The target was a sterol-binding protein from a Pseudonocardiales bacterium.

Target sequence: MADIDGIDPRTVSPEEFARLIKHASPEQLDAVLDDPLRRAAVLDGVFSRMAGQFRPENAPGRDSAIHWRITGSPNGDDVYETWITGARGSSTPPGSTPPGSTPQCSTSKEPSHDPRLTLTMAADQFLALVSGNSAPTMMFITGKVKLDGDIGFAANLTKIFDMPQA

Starting binder sequence: GELVYENRYFRIIRLPDGKFAFELLSEASDEVLRELFLRFYRRFEREHSEEDAEELAIAFLEFREYRRRRQ

Here is the predicted structure of the unmutated complex.
Amino acid sequence: MADIDGIDPRTVSPEEFARLIKHASPEQLDAVLDDPLRRAAVLDGVFSRMAGQFRPENAPGRDSAIHWRITGSPNGDDVYETWITGARGSSTPPGSTPPGSTPQCSTSKEPSHDPRLTLTMAADQFLALVSGNSAPTMMFITGKVKLDGDIGFAANLTKIFDMPQA
Amino acid sequence: GELVYENRYFRIIRLPDGKFAFELLSEASDEVLRELFLRFYRRFEREHSEEDAEELAIAFLEFREYRRRRQ
């Protein structure tokens, strides 16, 4: 039986991660997320993997920071940043992205850019979202994920990142 | 634009660029508006592409945020 307790999200396939989340009981998820060390390992692993799921061909038109605010820690929210360089090419004036370079995505636990979009959600909802086990639009409509900033940009998230399908 | 849906509280218009606009017709609680939207949304996503459904959902969220700011 697959068990999320010992899995490293940075190395497991997106499909296997999705299955582990789908089959985890609420008690199993709580056990992982209530332990500060295991919570941090899971969240850090997921975010480190997210840059590898980036699809440069679908990069936004301009440099964009996404802040992922994960609630549920007694010491305050965990905030992760995905920083995406825009799709602008050599025909644009020099800016934060060198002309002609391929769009890049990086993740950081120390946000350093003003966010285009901030997503706020509980850790279990974050795992459901990034594993493809919950539809993003339904999570947005029902309020399980709070959107602040460029709400229209949120429609691009599933195109920008190659996520498992539910 | 093309009228997509209307009830007593709001209407949804599809714009030439494929996006959606909401017009408030009568005030109601967020819960009432969400429940009415969800009933239409479930039908809409069965009959339309995932991309169109995503655009519609985002438009609803923008509409709800616009309403909040007017209060």
């Amino acid at each position: 039986m697959a068990d999320i307790d010992g899995i490293d999200p940075r190395t497991v396939s997106p499909e296997e991660f999705a299955r582990l989340i789908k089959h985890a009981s609420p008690e199993q998820l709580d056990a992982v997320l209530d332990d500060p060390l295991r919570r941090a390992a899971v969240l850090d692993g997921v975010f480190s993997r997210m840059a590898g799921q980036f699809r440069p061909e679908n990069a936004p038109g301009r440099d964009s920071a996404i802040h992922w605010r994960i609630t549920g820690s007694p010491n305050g929210d965990d905030v992760y940043e995905t920083w995406i360089t825009g799709a602008r090419g050599s025909s644009t004036p020099p800016g934060s992205t060198p002309p002609g370079s391929t769009p890049q995505c990086s993740t950081s636990k120390e946000p350093s850019h003003d966010p285009r979009l901030t997503l706020t959600m509980a850790a279990d909802q974050f795992l459901a979202l990034v594993s493809g086990n919950s539809a993003p639009t339904m999570m947005f409509i029902t309020g399980k994920v709070k959107l602040d900033g460029d709400i229209g940009f949120a429609a691009n998230l599933t195109k920008i990142f190659d996520m498992p399908q539910a | 634009g093309e009228l997509v849906y209307e009830n007593r509280y709001f209407r949804i218009i599809r714009l030439p660029d494929g996006k959606f606009a909401f017009e408030l017709l009568s005030e109601a609680s967020d819960e009432v508006l969400r429940e009415l939207f969800l009933r239409f949304y479930r039908r809409f996503e069965r009959e339309h592409s995932e991309e169109d459904a995503e655009e519609l959902a985002i438009a609803f969220l923008e509409f709800r945020e616009y309403r909040r700011r007017r209060q």

All structures were predicted, and each gain, loss or tie in binding came from computation rather than measurement.

## Candidate 1: positions 34, 41 and 58

Three binder mutations, arginine 34 to glutamate, tyrosine 41 to phenylalanine and isoleucine 58 to leucine, sent computed binding far down. In the starting baseline, Arg34 and Tyr41 on the binder's first helix lay against target Ile141, with Tyr41 also touching Met138 and hydrogen-bonding to Thr137. Ile58, on the second helix, met target Ile151 and Ala155. The candidate could not be placed reliably on the target, so the charge reversal, missing hydroxyl and altered branching could not be told apart.

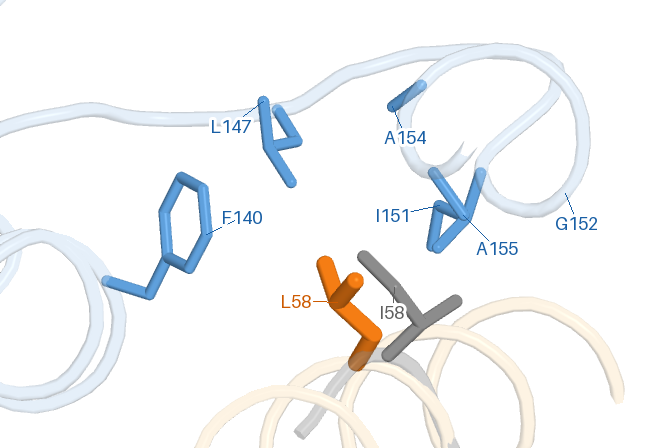
Isoleucine 58 to leucine is shown near target Ile151 and Ala155, with the old side chain gray, the new one orange and target residues blue. Dashes in these pictures mark polar contacts in a single prediction; a bond that most other predictions lack is treated as absent in the text.

## Candidate 2: positions 37 and 65

With phenylalanine 37 changed to isoleucine and glutamate 65 to tryptophan, computed binding dropped sharply. Phe37 had rested on target Ile141, and Glu65 on target Ile151. Losing one aromatic ring or accommodating another could have disturbed the fit, but the new pose was too uncertain to tell.

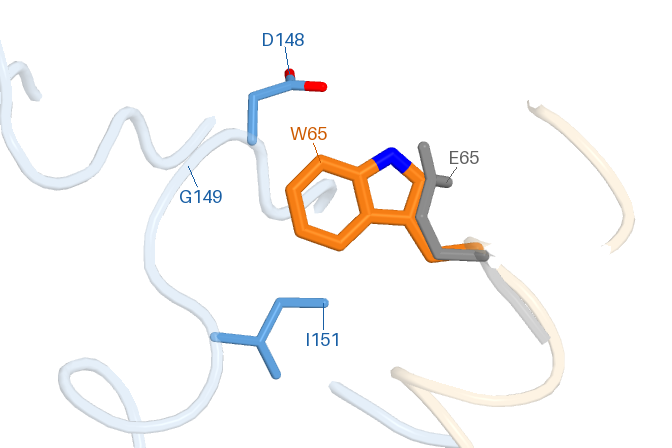
Glutamate 65 to tryptophan is shown with target Asp148, Gly149 and Ile151.

## Candidate 3: position 38

Leucine 38 to alanine raised computed binding greatly and became the baseline. Leu38 had pressed against Met138 and Ile141 on a target helix, whereas alanine only grazed them and Thr142. Binder Arg42 now reached Met138, and Glu54 reached Ala155. Tyr41 traded its hydrogen bond to Thr137 for packing, while Ala57 eased away from Thr137 and Ile141. Leucine had probably been too bulky here, and trimming it may have let the surrounding side chains settle.

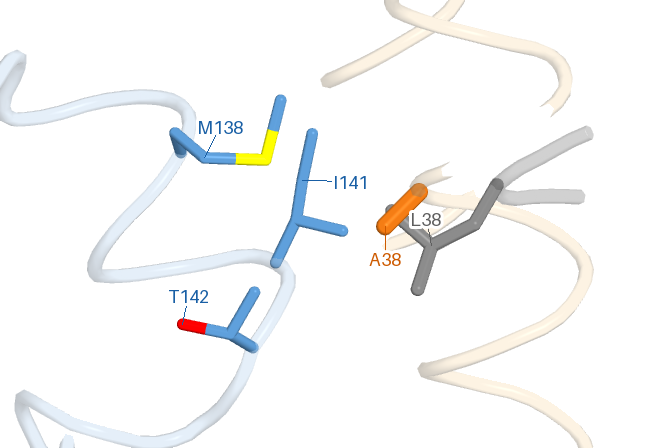
Leucine 38 to alanine is shown with target Met138, Ile141 and Thr142.

## Candidate 4: positions 38, 41 and 50

Alanine 38 to lysine, tyrosine 41 to tryptophan and glutamate 50 to valine together brought computed binding far below the baseline. No dependable pose emerged. Ala38 and Tyr41 had both faced target Met138 and Ile141, where a long charged chain and a larger ring might have been hard to fit. Glu50 had only brushed target Lys159.

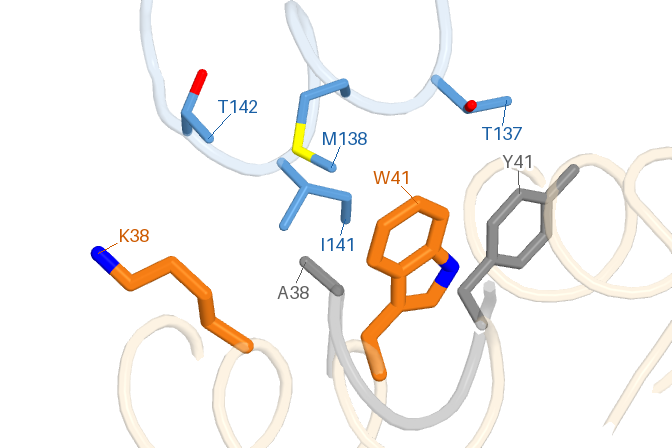
Tyrosine 41 to tryptophan and alanine 38 to lysine are shown with target Thr137, Met138, Ile141 and Thr142.

## Candidate 5: positions 50 and 57

After glutamate 50 to aspartate and alanine 57 to glycine, computed binding went down steeply. The shorter acid lost a faint contact with target Lys159, and glycine kept only the light touch on Thr137, losing that on Ile141. These small differences hardly explained the drop. Glycine may have destabilized the binder's second helix, though it was not tested alone.

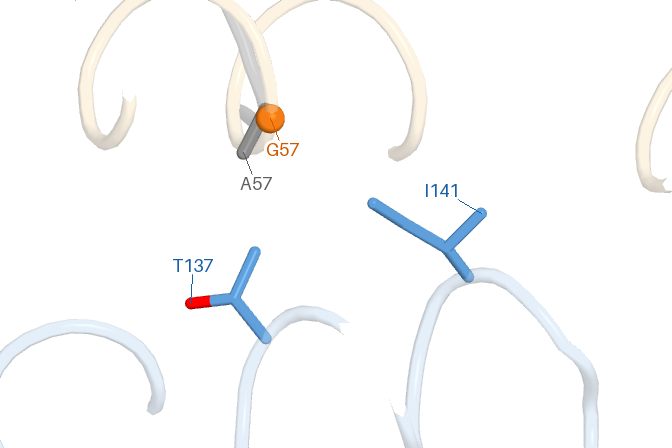
Alanine 57 to glycine is shown with target Thr137 and Ile141.

## Candidate 6: position 34

Arginine 34 to isoleucine lowered computed binding. In the baseline, Arg34 lay along target Ile141, Thr142 and Gly143, where the helix gives way to a loop, and hydrogen-bonded to the Thr142 backbone. Isoleucine only packed against Thr142, and binder Glu54 lost its contact with Ala155. A longer, polar side chain seemed better suited to this helix end, where backbone groups are available.

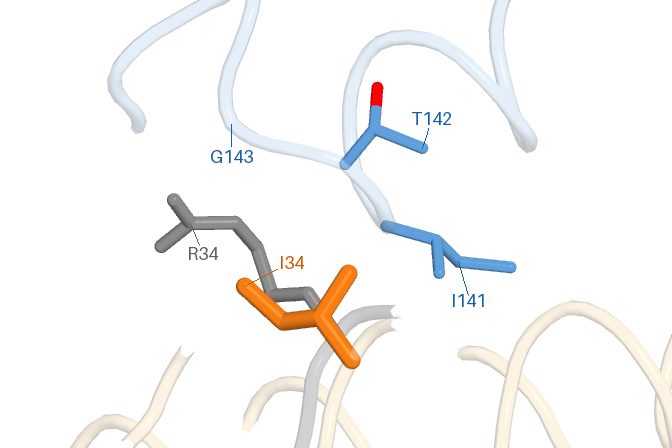
Arginine 34 to isoleucine is shown with target Ile141, Thr142 and Gly143.

## Candidate 7: position 38

Changing alanine 38 to glycine made computed binding fall a long way. Glycine still skimmed target Met138 and Ile141 but no longer reached Thr142. Alanine's methyl group probably filled a small space and steadied the binder's helix. With leucine also inferior, the position appeared to need a small side chain rather than none.

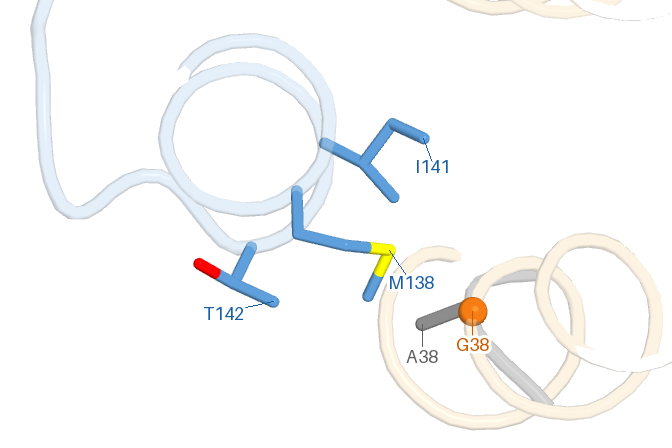
Alanine 38 to glycine is shown with target Met138, Ile141 and Thr142.

## Candidate 8: positions 60 and 61

Phenylalanine 60 to glutamate, paired with leucine 61 to tyrosine, drove computed binding far down. Phe60 had covered target Ile141, and Leu61 had sat against Phe140 and Ile151. The model could not settle on a pose. A charge and a bulky ring with a polar tip were both plausible misfits for this oily surface.

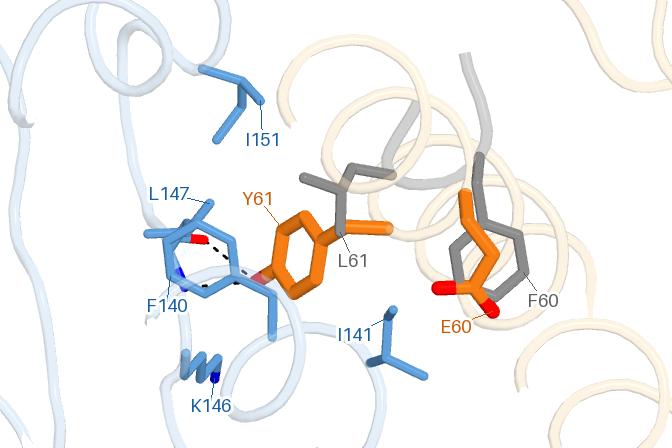
Leucine 61 to tyrosine and phenylalanine 60 to glutamate are shown with target Phe140, Ile141, Leu147 and Ile151.

## Candidate 9: position 61

For leucine 61 to isoleucine, computed binding went down heavily. Isoleucine retained the contacts with target Phe140 and Ile151 and added Leu147 on a nearby strand, so the contacts did not account for the loss. Its branch close to the backbone may have fitted the helix or the target surface less comfortably.

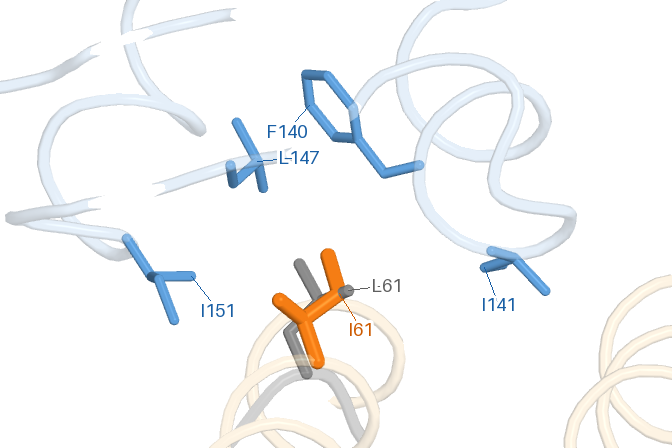
Leucine 61 to isoleucine is shown with target Phe140, Ile141, Leu147 and Ile151.

## Candidate 10: position 37

Phenylalanine 37 to isoleucine, this time alone, caused a large fall in computed binding. The ring had packed against target Ile141, which isoleucine scarcely reached. Binder Tyr41 and Ala57 regained their earlier interactions with Thr137, while Glu54 left Ala155. Hydrophobicity alone was apparently insufficient without the ring's reach and broad face.

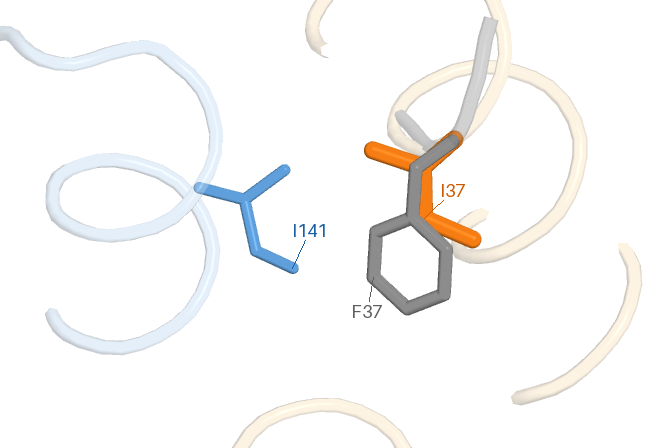
Phenylalanine 37 to isoleucine is shown with target Ile141.

## Candidate 11: positions 41, 61 and 62

Combining tyrosine 41 to tryptophan, leucine 61 to lysine and glutamate 62 to histidine left computed binding much lower. Tyr41 had spanned target Thr137, Met138 and Ile141, Leu61 had met Phe140 and Ile151, and Glu62 had grazed Ile151. Charge at the hydrophobic position 61 was one likely problem, but with no trustworthy pose the cause stayed open.

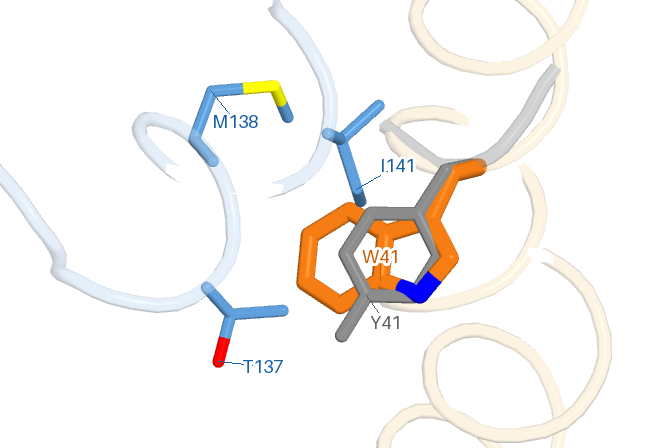
Tyrosine 41 to tryptophan, laid onto the baseline's pose, is shown with target Thr137, Met138 and Ile141.

## Candidate 12: positions 41 and 61

Tyrosine 41 to phenylalanine with leucine 61 to isoleucine took computed binding well down, by a large margin. Phe41 kept tyrosine's packing against target Thr137, Met138 and Ile141, and Ile61 again added Leu147. Binder Ala57 moved closer to the target, while Glu54 lost Ala155. Since Ile61 had been very costly alone, the result said little about the tyrosine hydroxyl.

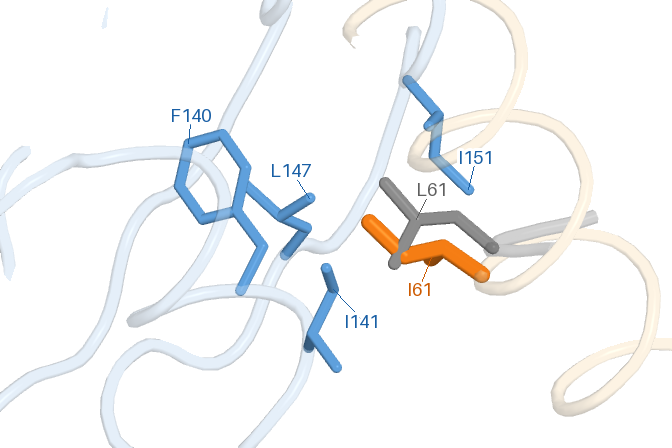
Leucine 61 to isoleucine is shown with target Phe140, Ile141, Leu147 and Ile151.

## Candidate 13: positions 34 and 54

When arginine 34 to glutamine was joined by glutamate 54 to glutamine, computed binding went up, and both were carried into the baseline. Gln34 kept the hydrogen bond to the target's Thr142 backbone, with less packing than arginine. Gln54 gave up a salt bridge to Lys159 but hydrogen-bonded to the backbone of Ala155 while still packing against it. Binder Arg64 also gained bonds to the Phe140 and Ile141 backbone.

Unlike glutamate, glutamine can donate a hydrogen bond to a backbone carbonyl, which may have helped at position 54. Neither mutation could be credited separately.

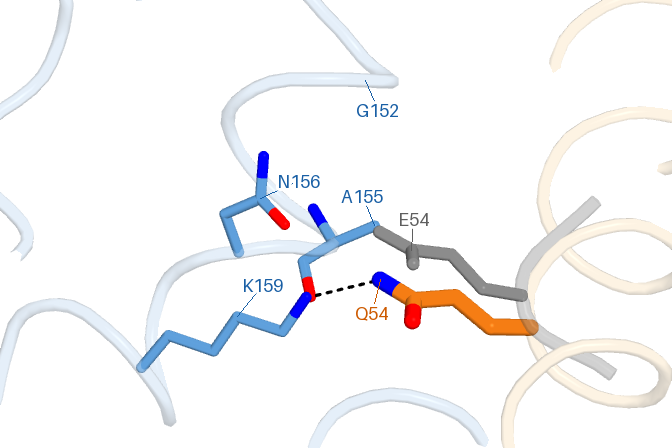
Glutamate 54 to glutamine is shown with target Gly152, Ala155, Asn156 and Lys159.

## Candidate 14: position 58

Isoleucine 58 to valine left computed binding about level, and the baseline kept isoleucine. Packing against target Ala155 gave way to light touches on Ile151, Gly152 and Ala155. The extra carbon of isoleucine seemed to contribute little against this target helix.

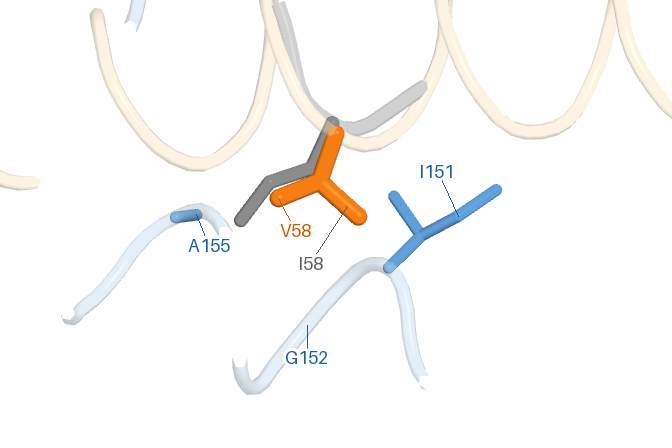
Isoleucine 58 to valine is shown with target Ile151, Gly152 and Ala155.

## Candidate 15: position 37

With phenylalanine 37 to threonine, computed binding went far down. Like isoleucine before it, threonine made only marginal contact with target Ile141. Binder Gln34 moved onto Ile141 and Tyr41 hydrogen-bonded to Thr137, but Gln54 lost its packing on Ala155. Both short replacements thus suggested that the large ring was needed to cover Ile141.

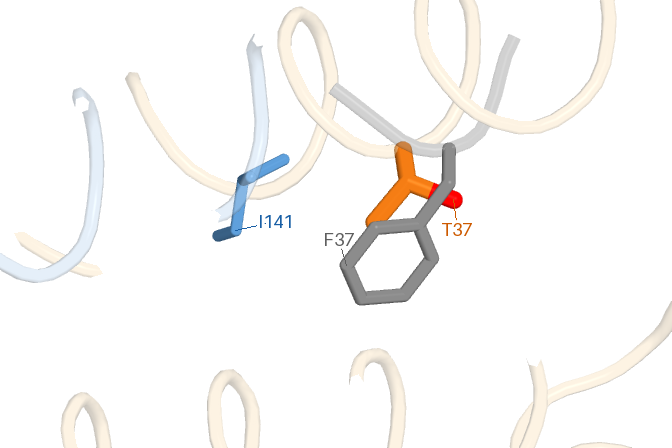
Phenylalanine 37 to threonine is shown with target Ile141.

## Candidate 16: positions 25, 34 and 55

Leucine 25 to isoleucine, glutamine 34 to glutamate and glutamate 55 to arginine held computed binding roughly steady and were not kept. Binder positions 25, in a loop, and 55, on the second helix, had no lasting target contact before or after. Glu34 replaced the hydrogen bond to target Thr142 with packing against Ile141 and Thr142. That bond therefore seemed dispensable, at least in this combination.

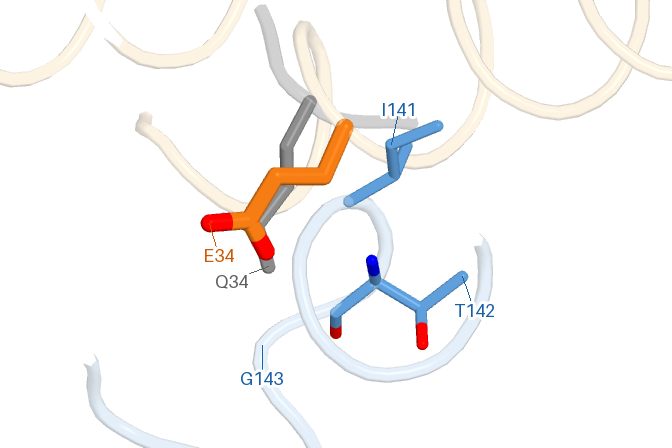
Glutamine 34 to glutamate is shown with target Ile141, Thr142 and Gly143.

## Candidate 17: position 54

Glutamine 54 to methionine moved computed binding down. Methionine packed against target Thr137 and Ala155 but could not reproduce glutamine's hydrogen bond to the Ala155 backbone. New contacts from binder Gln34, Tyr41 and Ala57 did not compensate. This spot appeared to prefer a polar amide to extra hydrophobic surface.

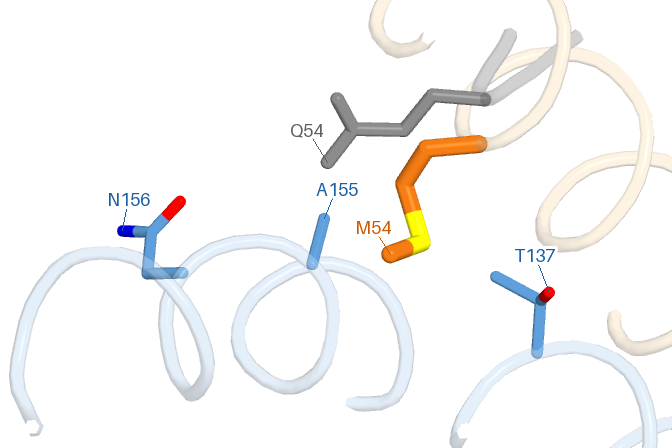
Glutamine 54 to methionine is shown with target Thr137, Ala155 and Asn156.

## Candidate 18: positions 58, 64 and 65

Isoleucine 58 to valine, arginine 64 to glutamine and glutamate 65 to glutamine lifted computed binding, and all three entered the baseline. Val58 lightly touched target Ile151 and Ala155, and Gln64 lost arginine's bonds to the Phe140 and Ile141 backbone. Where Glu65 had only grazed Ile151, Gln65 packed against it and hydrogen-bonded to the backbone of Gly149 in a target loop. Binder Arg69 gained a salt bridge to Asp148, while Gln34 and Gln54 lost their backbone bonds and Gln34 picked up Ile141.

Valine alone had made little difference, so the gain probably involved position 64, 65 or both. Removing the negative charge at 65 may have eased the approach to target Asp148.

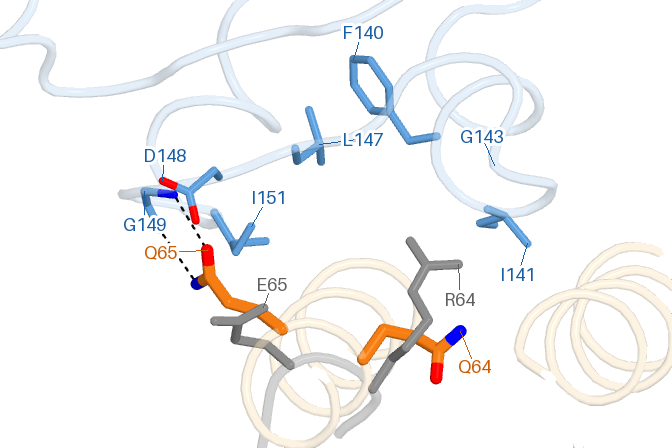
Glutamate 65 to glutamine and arginine 64 to glutamine are shown with target Phe140, Ile141, Asp148, Gly149 and Ile151.

## The resulting design

Candidate 18 was the best overall, with a confidently predicted interface and computed binding far above the start. It carried Gln34, Ala38, Gln54, Val58, Gln64 and Gln65.

Final binder sequence: GELVYENRYFRIIRLPDGKFAFELLSEASDEVLQELFARFYRRFEREHSEEDAQELAVAFLEFQQYRRRRQ

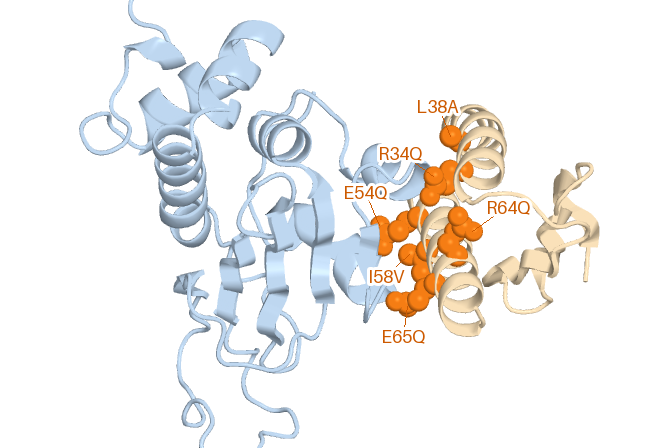
The final complex is shown with the target pale blue, the binder pale orange and the side chains that differ from the start as orange spheres.

## What the predictions favored

The predictions favored hydrophobic cover for the target's Met138, Phe140, Ile141, Leu147 and Ile151. Binder Phe37, Tyr41 and Phe60 gathered around Ile141, Arg42 lay on Met138, and Leu61 spanned Phe140, Leu147 and Ile151. Single mutations supported a large ring at 37, leucine at 61 and alanine at 38. Tyr41 and Phe60 were only changed alongside other residues, so their requirements were less certain.

Around this core, the models favored polar side chains, with glutamine at 34, 54 and 65, although individual hydrogen bonds came and went. Binder Arg68 bonded to the target's Leu147 backbone and Arg69 paired with Asp148, but neither was varied. Position 58 accepted isoleucine or valine.

The predictions argued against bulk or glycine at 38, short branched residues at 37, isoleucine at 61, and the hydrophobic replacements tried at 34 and 54. Added contacts did not guarantee higher computed binding, and the clearest single gain came from making a side chain smaller.